Side-chain substitutions in a minibinder against a DUF2059 domain-containing protein

The starting design is a 79-residue minibinder that rests three helices against a largely helical site on its target, a DUF2059 domain-containing protein.

Target sequence: MTGHVRGSRGTWQTCLALLACLSLDAMQPASAEEADDMALALVEQRNLGEGLAWLGYQVASRTATFAGIVQAVGKTEAQELVQKELQRLKPEYQAQWDRNLAAAYAHSFTAEELRSLNQGADSPSLGNRFRARNTQVSTDMKARSSELLGQFVSRALGNAEAALQH

Starting design: MRLKGKTIEEAVEALANFLQDNQGFYLIYEEFKDDEEVIRKAIRRFLERLGLLREVEEYFDLEEVLRRIYRRIREADNA

Predicted complex (target, then binder):
């Protein structure tokens, strides 16, 4: 019953391995550092990283481990237990999740664009570009965060399973 | 965002744009967009977490607003 995203390969289960480019680019321009700072401020200011635990639950609930928990205690109790573990663990993962999202924004927008967005600038062209790049940012974020999300979910499921054995 | 004085059509447009501008919501939408039930629950959750749910309930039928937001976002995505 999951969404059918055939034309867009955006599922977290199919994230590709990171291509490591050896770049001795220790001299990041000041505008690149500004873009990173502005992007993180934007993510925090607008709560753009909201939904980590919700997304984690949707991923967790589609695993064999979750099905096993459902078999042991029923669906309602399984949902409550796994959601509780995701909420408990969320503070350990949220900061890196937000930094990864900020990096995705910094890749897709200039420091100038990000500064304007942080200042509340609402020109039609900037707003249209912000929304128009949603898919680009999403694809980049999935690549940056697939391992983090997997760790978050696996740990919540493992904790939930351990609670049942006690 | 203020919903006081808006028609349901104006509110749905504003809320849909607001949600599409939130990447946390957009990541969920993109993954599960063909499952209307999941997305409507996500819309409700985001409206609550972002402080808009009570205002929507004050002025509109919540279930109708959620349905219309979903349809509006799907139409924009498919354009």
């Amino acid at each position: 019953m999951t969404g059918h995203v055939r034309g867009s390969r955006g599922t977290w289960q199919t994230c590709l391995a990171l291509l490591a480019c050896l770049s001795l680019d220790a001299m990041q321009p000041a505008s690149a550092e500004e873009a990173d700072d502005m992007a993180l401020a934007l993510v925090e200011q607008r709560n753009l990283g909201e939904g980590l635990a919700w997304l984690g639950y949707q991923v967790a609930s589609r695993t064999a481990t979750f099905a096993g928990i459902v078999q042991a205690v029923g669906k309602t109790e399984a949902q409550e237990l796994v959601q509780k573990e995701l909420q408990r663990l969320k503070p350990e993962y949220q900061a890196q999740w937000d930094r990864n999202l900020a990096a995705a924004y910094a890749h897709s927008f200039t420091a100038e664009e990000l500064r304007s967005l942080n200042q509340g600038a609402d020109s039609p062209s900037l707003g249209n570009r912000f929304r128009a790049r949603n898919t680009q940012v999403s694809t980049d974020m999935k690549a940056r965060s697939s391992e983090l999300l997997g760790q978050f979910v696996s740990r919540a499921l493992g904790n939930a399973e351990a609670a049942l054995q006690h | 965002m203020r919903l006081k004085g808006k028609t349901i059509e104006e509110a749905v447009e504003a809320l849909a744009n607001f949600l599409q501008d939130n990447q946390g919501f957009y990541l969920i939408y993109e993954e599960f967009k063909d499952d209307e039930e999941v997305i409507r629950k996500a819309i409700r959750r985001f409206l609550e977490r972002l402080g808009l749910l009570r205002e929507v309930e004050e002025y509109f039928d919540l279930e109708e607003v959620l349905r219309r937001i979903y349809r509006r976002i799907r139409e924009a995505d498919n354009a």

All structures here are predictions, and each outcome comes from comparing computed interfaces, with nothing measured. The binder's first helix meets target F130, R131 and N134. Its second sets Q23 against target L101, Y105 and V137, L27 against target M141, and I28 against target W54 and L55. Its third runs past target N47, E50 and W54. Each mutant is made from the running best, initially the starting design, and compared with it.

1. What happens when L27G removes a side chain from the binder's second helix? The mutant underperforms in silico by a wide margin. Leucine lies against target S138, M141 and K142, whereas the glycine mutant cannot be placed reliably. Glycine probably leaves that surface uncovered, and its flexibility may also loosen the helix.

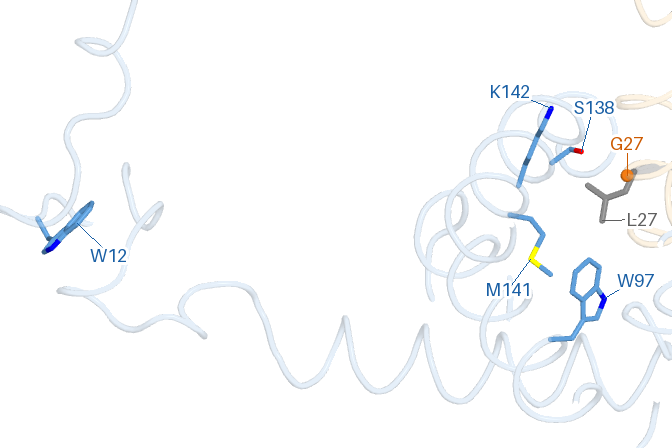
L27G is shown with the old residue in gray, the new in orange, and target residues including W97, S138, M141 and K142 in blue. Throughout, dashed lines are the polar contacts of just the one model drawn; the text follows the consensus of the predictions, so the two can differ.

2. How does the first helix take D21Y? This substitution is computed to be strongly unfavorable. Aspartate touches target F130 and forms a salt bridge with target R131. No dependable arrangement emerges with tyrosine, so it is only an inference that the lost charge or the added bulk is responsible.

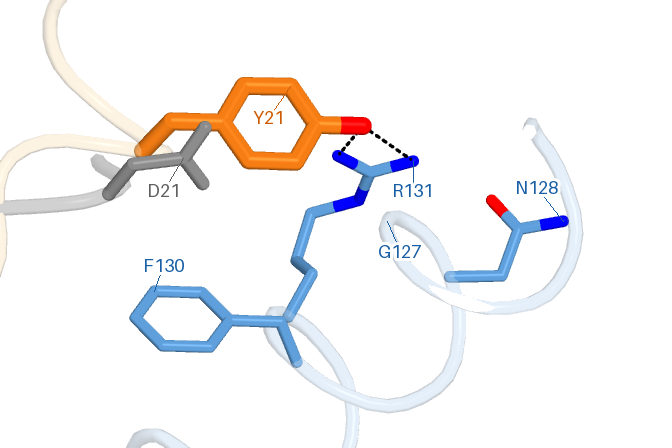
D21Y is shown with target G127, N128, F130 and R131.

3. What about N22W, in the loop between the binder's first two helices? It underperforms in silico. Asparagine hydrogen-bonds to the backbone of target N47 and nestles against target L48. The mutant's placement is uncertain, but a large indole seems unlikely to reproduce that compact polar fit.

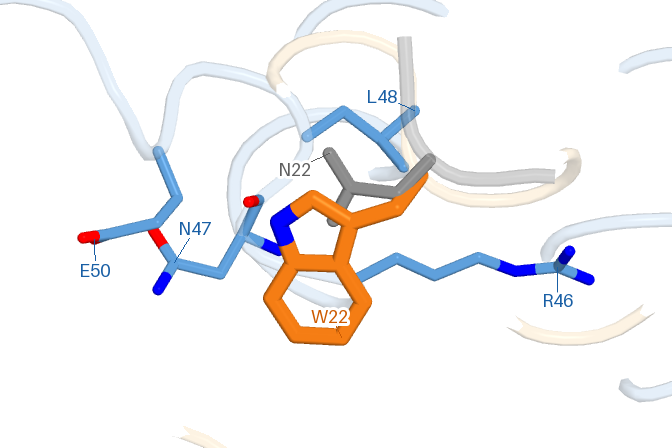
N22W appears beside target R46, N47, L48 and E50.

4. Suppose D34R, in a binder loop, comes together with F46Y in the third helix: what follows? The pair is computed to be unfavorable. D34 has no consistent contact with the target, while F46 lies over target E50 and G51. The mutant yields no trustworthy complex, and the charge reversal cannot be separated from the added hydroxyl.

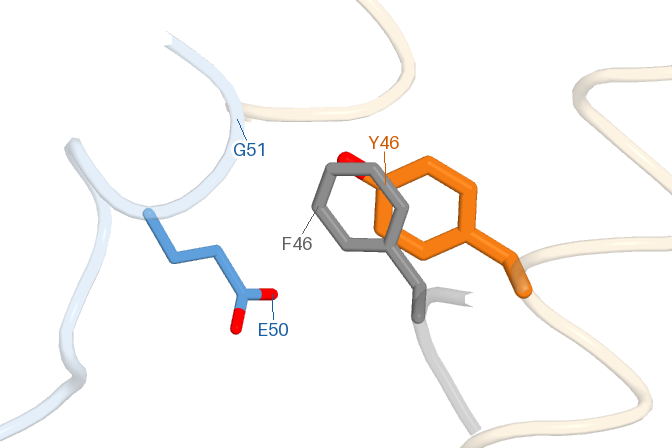
F46Y is drawn with target E50 and G51.

5. What does Q20L do in the first helix? It outperforms the starting design in silico and becomes the running best. The hydrogen bond to target N134 comes from the binder's backbone, so it survives, and leucine adds packing against target R131. Arginine has a hydrocarbon stretch below its charged tip, which plausibly suits a nonpolar neighbor.

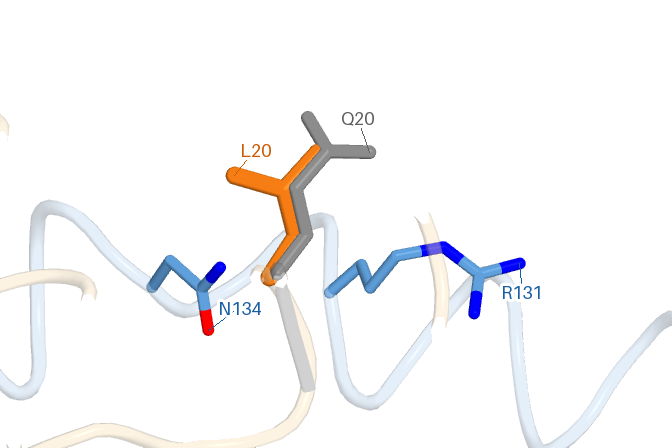
Q20L is shown alongside target R131 and N134.

6. How does the second helix respond to I28V? The mutant heavily underperforms the running best in silico. Valine touches target W54 and L55, just as isoleucine does. Elsewhere, binder Q23 loses its hydrogen bond to target Y105, and binder L50 gains contact with target E50. The shorter side chain may let the binder shift, though these modest changes hardly explain so large an effect.

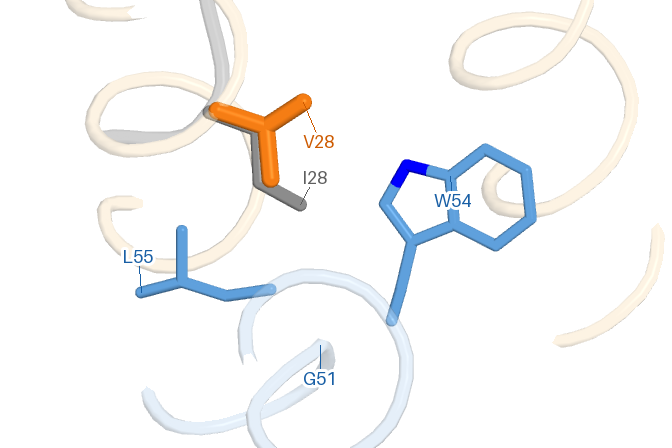
I28V appears with target G51, W54 and L55.

7. What comes of combining L27Y in the second helix with V38W in the third? Together they are computed to be highly unfavorable. In the running best, L27 fits among target W97, S138, M141 and K142, and V38 leans on target W54. The mutant has no reliable placement. Either ring could crowd the interface, but neither is tested alone.

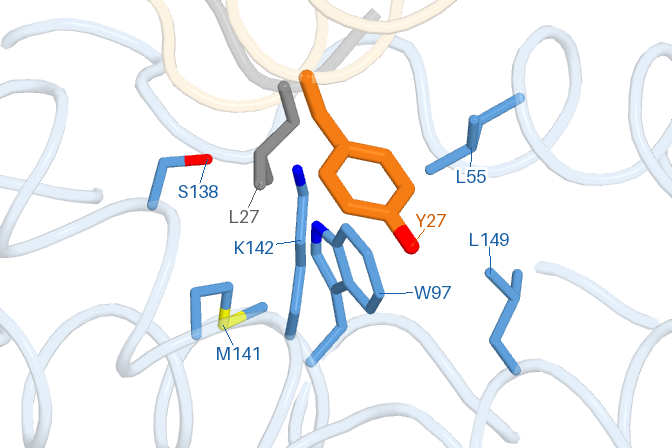
L27Y is drawn among target L55, W97, S138, M141, K142 and L149.

8. And if N17W in the first helix accompanies N22G in the following loop? This mutant underperforms severely in silico. N17 rests against target R131, while N22 engages target L48 and the backbone of N47. The new contacts are too uncertain to read. Glycine cannot make a side-chain hydrogen bond, but the tryptophan may contribute to the loss as well.

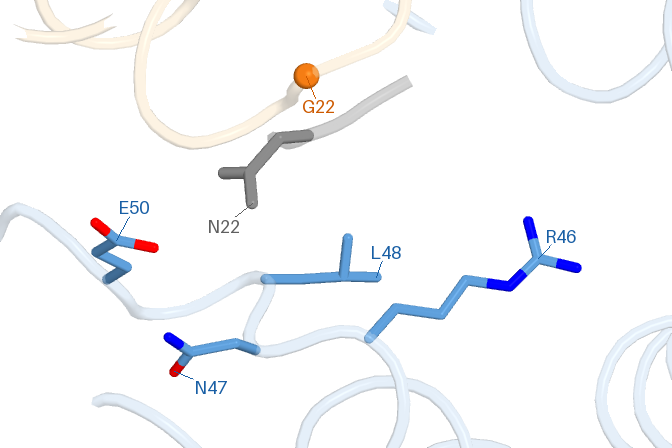
N22G is shown near target R46, N47, L48 and E50.

9. Where does Q23M, at the start of the second helix, leave the design? It outperforms the running best in silico by a large margin and is carried forward with Q20L. Glutamine sits against target L101, Y105 and V137, hydrogen-bonding to Y105 and the backbone of N134. Methionine gives up those bonds, keeps the packing, and extends it to target N134 and S138. This largely hydrophobic pocket seems to prefer a flexible nonpolar chain to an amide, whose hydrogen bonds may not repay the cost of leaving water.

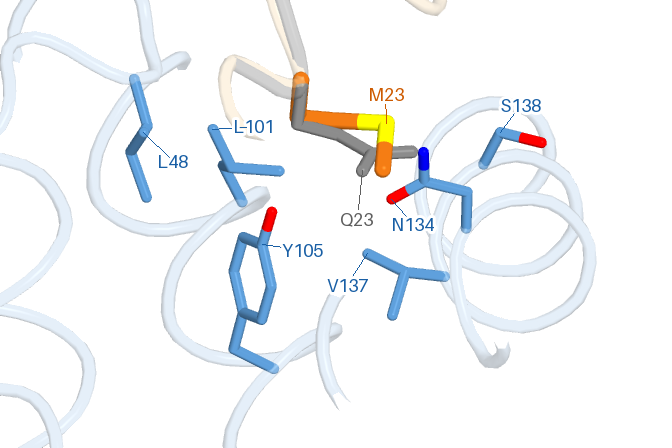
Q23M appears among target L48, L101, Y105, N134, V137 and S138.

10. What is the effect of E31L, farther along the second helix? The substitution is computed to be unfavorable. Glutamate only grazes target K142, and leucine only brushes target L55. The exchange may sacrifice a loose charge attraction and a water-friendly surface for very little packing.

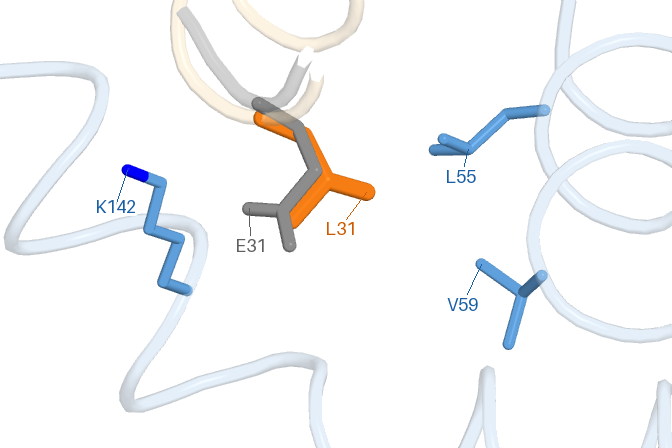
E31L is drawn with target L55, V59 and K142.

11. How does L27I, which moves a side-chain branch in the second helix, compare? It is computed to be about neutral, and the running best keeps leucine. Leucine reaches target W97, S138, M141 and K142, while isoleucine retains only M141. A medium-sized aliphatic group against that methionine may therefore be what matters most here, which would also fit the result with glycine.

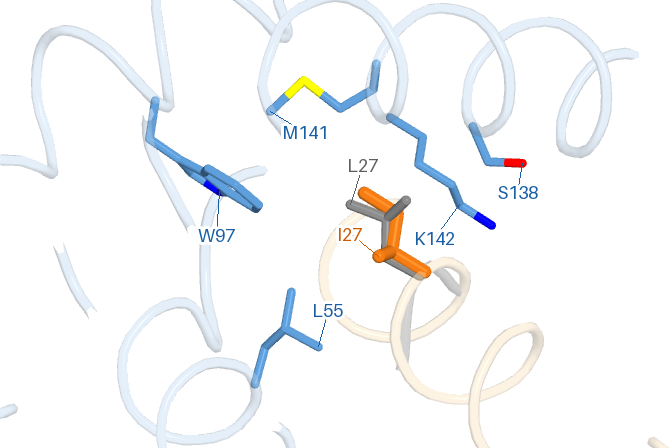
L27I is shown with target L55, W97, S138, M141 and K142.

12. What if E31F puts an aromatic ring on the second helix? In silico, the mutant underperforms by a long way. Where glutamate skims target K142, phenylalanine presses against target L55, K142 and L149, and binder E30 and F32 also gain packing. However, binder N17 loses target R131, and binder N22 loses both its hydrogen bond to target N47 and its contact with L48. The ring may tilt the binder, gaining contacts in one region at the expense of more useful ones in another.

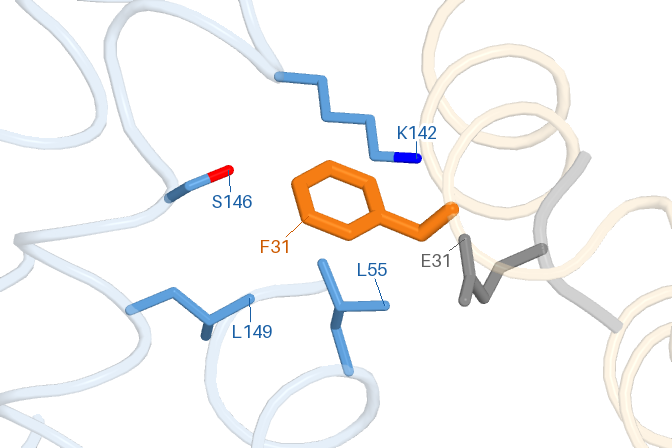
E31F appears beside target L55, K142, S146 and L149.

13. How does F46K fare in the third helix? It underperforms the running best in silico. Phenylalanine covers target E50 and G51, whereas lysine forms a salt bridge with E50, as binder R45 now does too. These charge pairs apparently fall short of replacing the ring's packing.

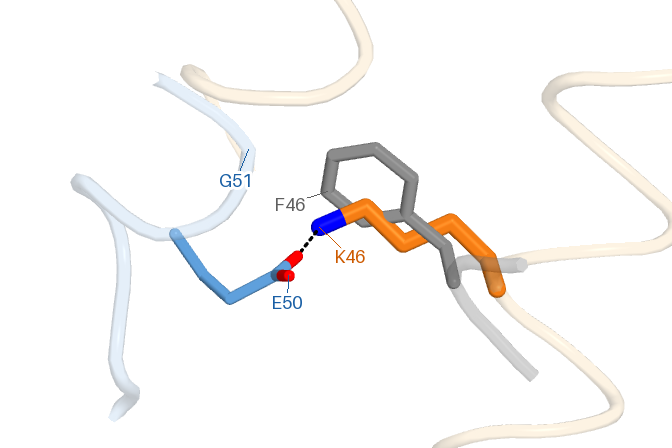
F46K is shown with target E50 and G51.

14. And what does F46R do at the same position? It comes out roughly level in silico, so phenylalanine stays. Arginine likewise trades the packing for a salt bridge to target E50, again joined by binder R45, and binder R49 no longer sits near the like charge of target K90. That relief, or arginine's flat, broad tip, might explain why it makes up the difference when lysine does not.

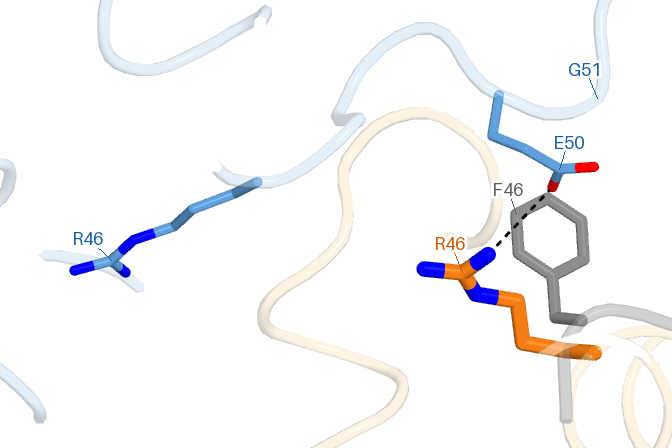
F46R is drawn beside target R46, E50 and G51.

15. What results when R45Y and L50F enter the third helix together? The pair is computed to be favorable, and the mutant becomes the running best. R45 has no lasting target contact, but tyrosine hydrogen-bonds to target E50 and lies against E50 and W54. L50 scarcely reaches target N47, but phenylalanine settles against N47 and E50. Binder R49 also ceases to lie close to target K90. Both rings plausibly help by covering more surface, though their separate shares are unknown.

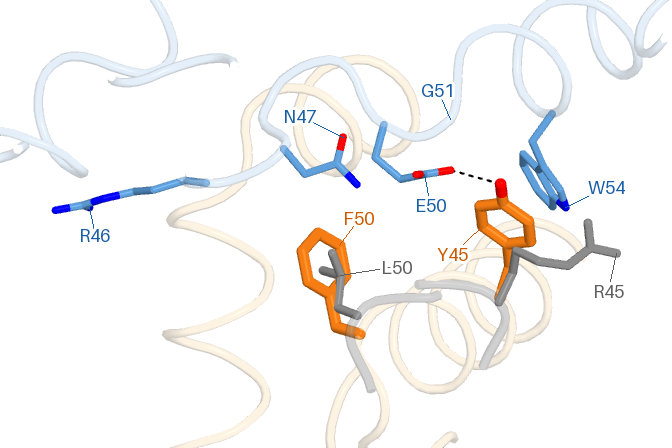
R45Y and L50F appear with target R46, N47, E50, G51 and W54.

The best design overall carries Q20L, Q23M, R45Y and L50F. It far outperforms the starting design in silico, and its interface is predicted with confidence.

Final design: MRLKGKTIEEAVEALANFLLDNMGFYLIYEEFKDDEEVIRKAIRYFLERFGLLREVEEYFDLEEVLRRIYRRIREADNA

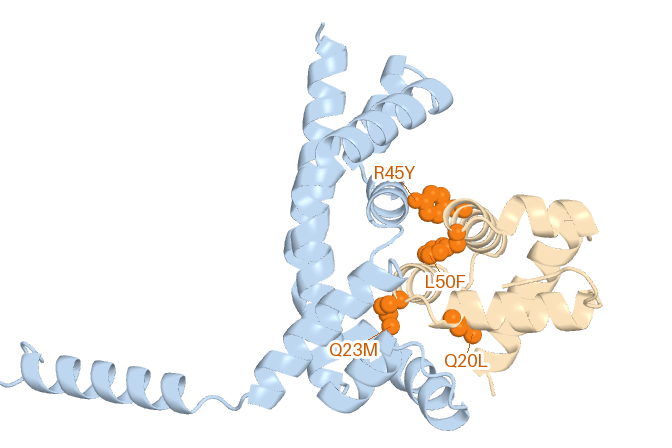
The whole final complex is shown with the target in pale blue, the binder in pale orange, and the side chains that differ from the start as orange spheres.

What, then, does this target want from a binder? The predictions favor a nonpolar center on the second helix: methionine at 23 against target L101, Y105 and V137, leucine or isoleucine at 27 against target M141, and isoleucine at 28 against target W54 and L55. Beside it, they favor leucine at 20 and aspartate at 21 around target R131, with asparagine at 22 bonding to the backbone of target N47. On the third helix, they favor tyrosine at 45 and phenylalanine at 50, taken as a pair, and either phenylalanine or arginine at 46, all gathered around target E50.

The predictions argue against stripping the side chain from binder position 27, shortening 28 to valine, putting large rings at 21 or 22, or placing lysine at 46. At 31 they prefer glutamate to leucine or phenylalanine, even though phenylalanine touches more of the target. Added packing seems to help most when the contacts made by the rest of the binder stay in place.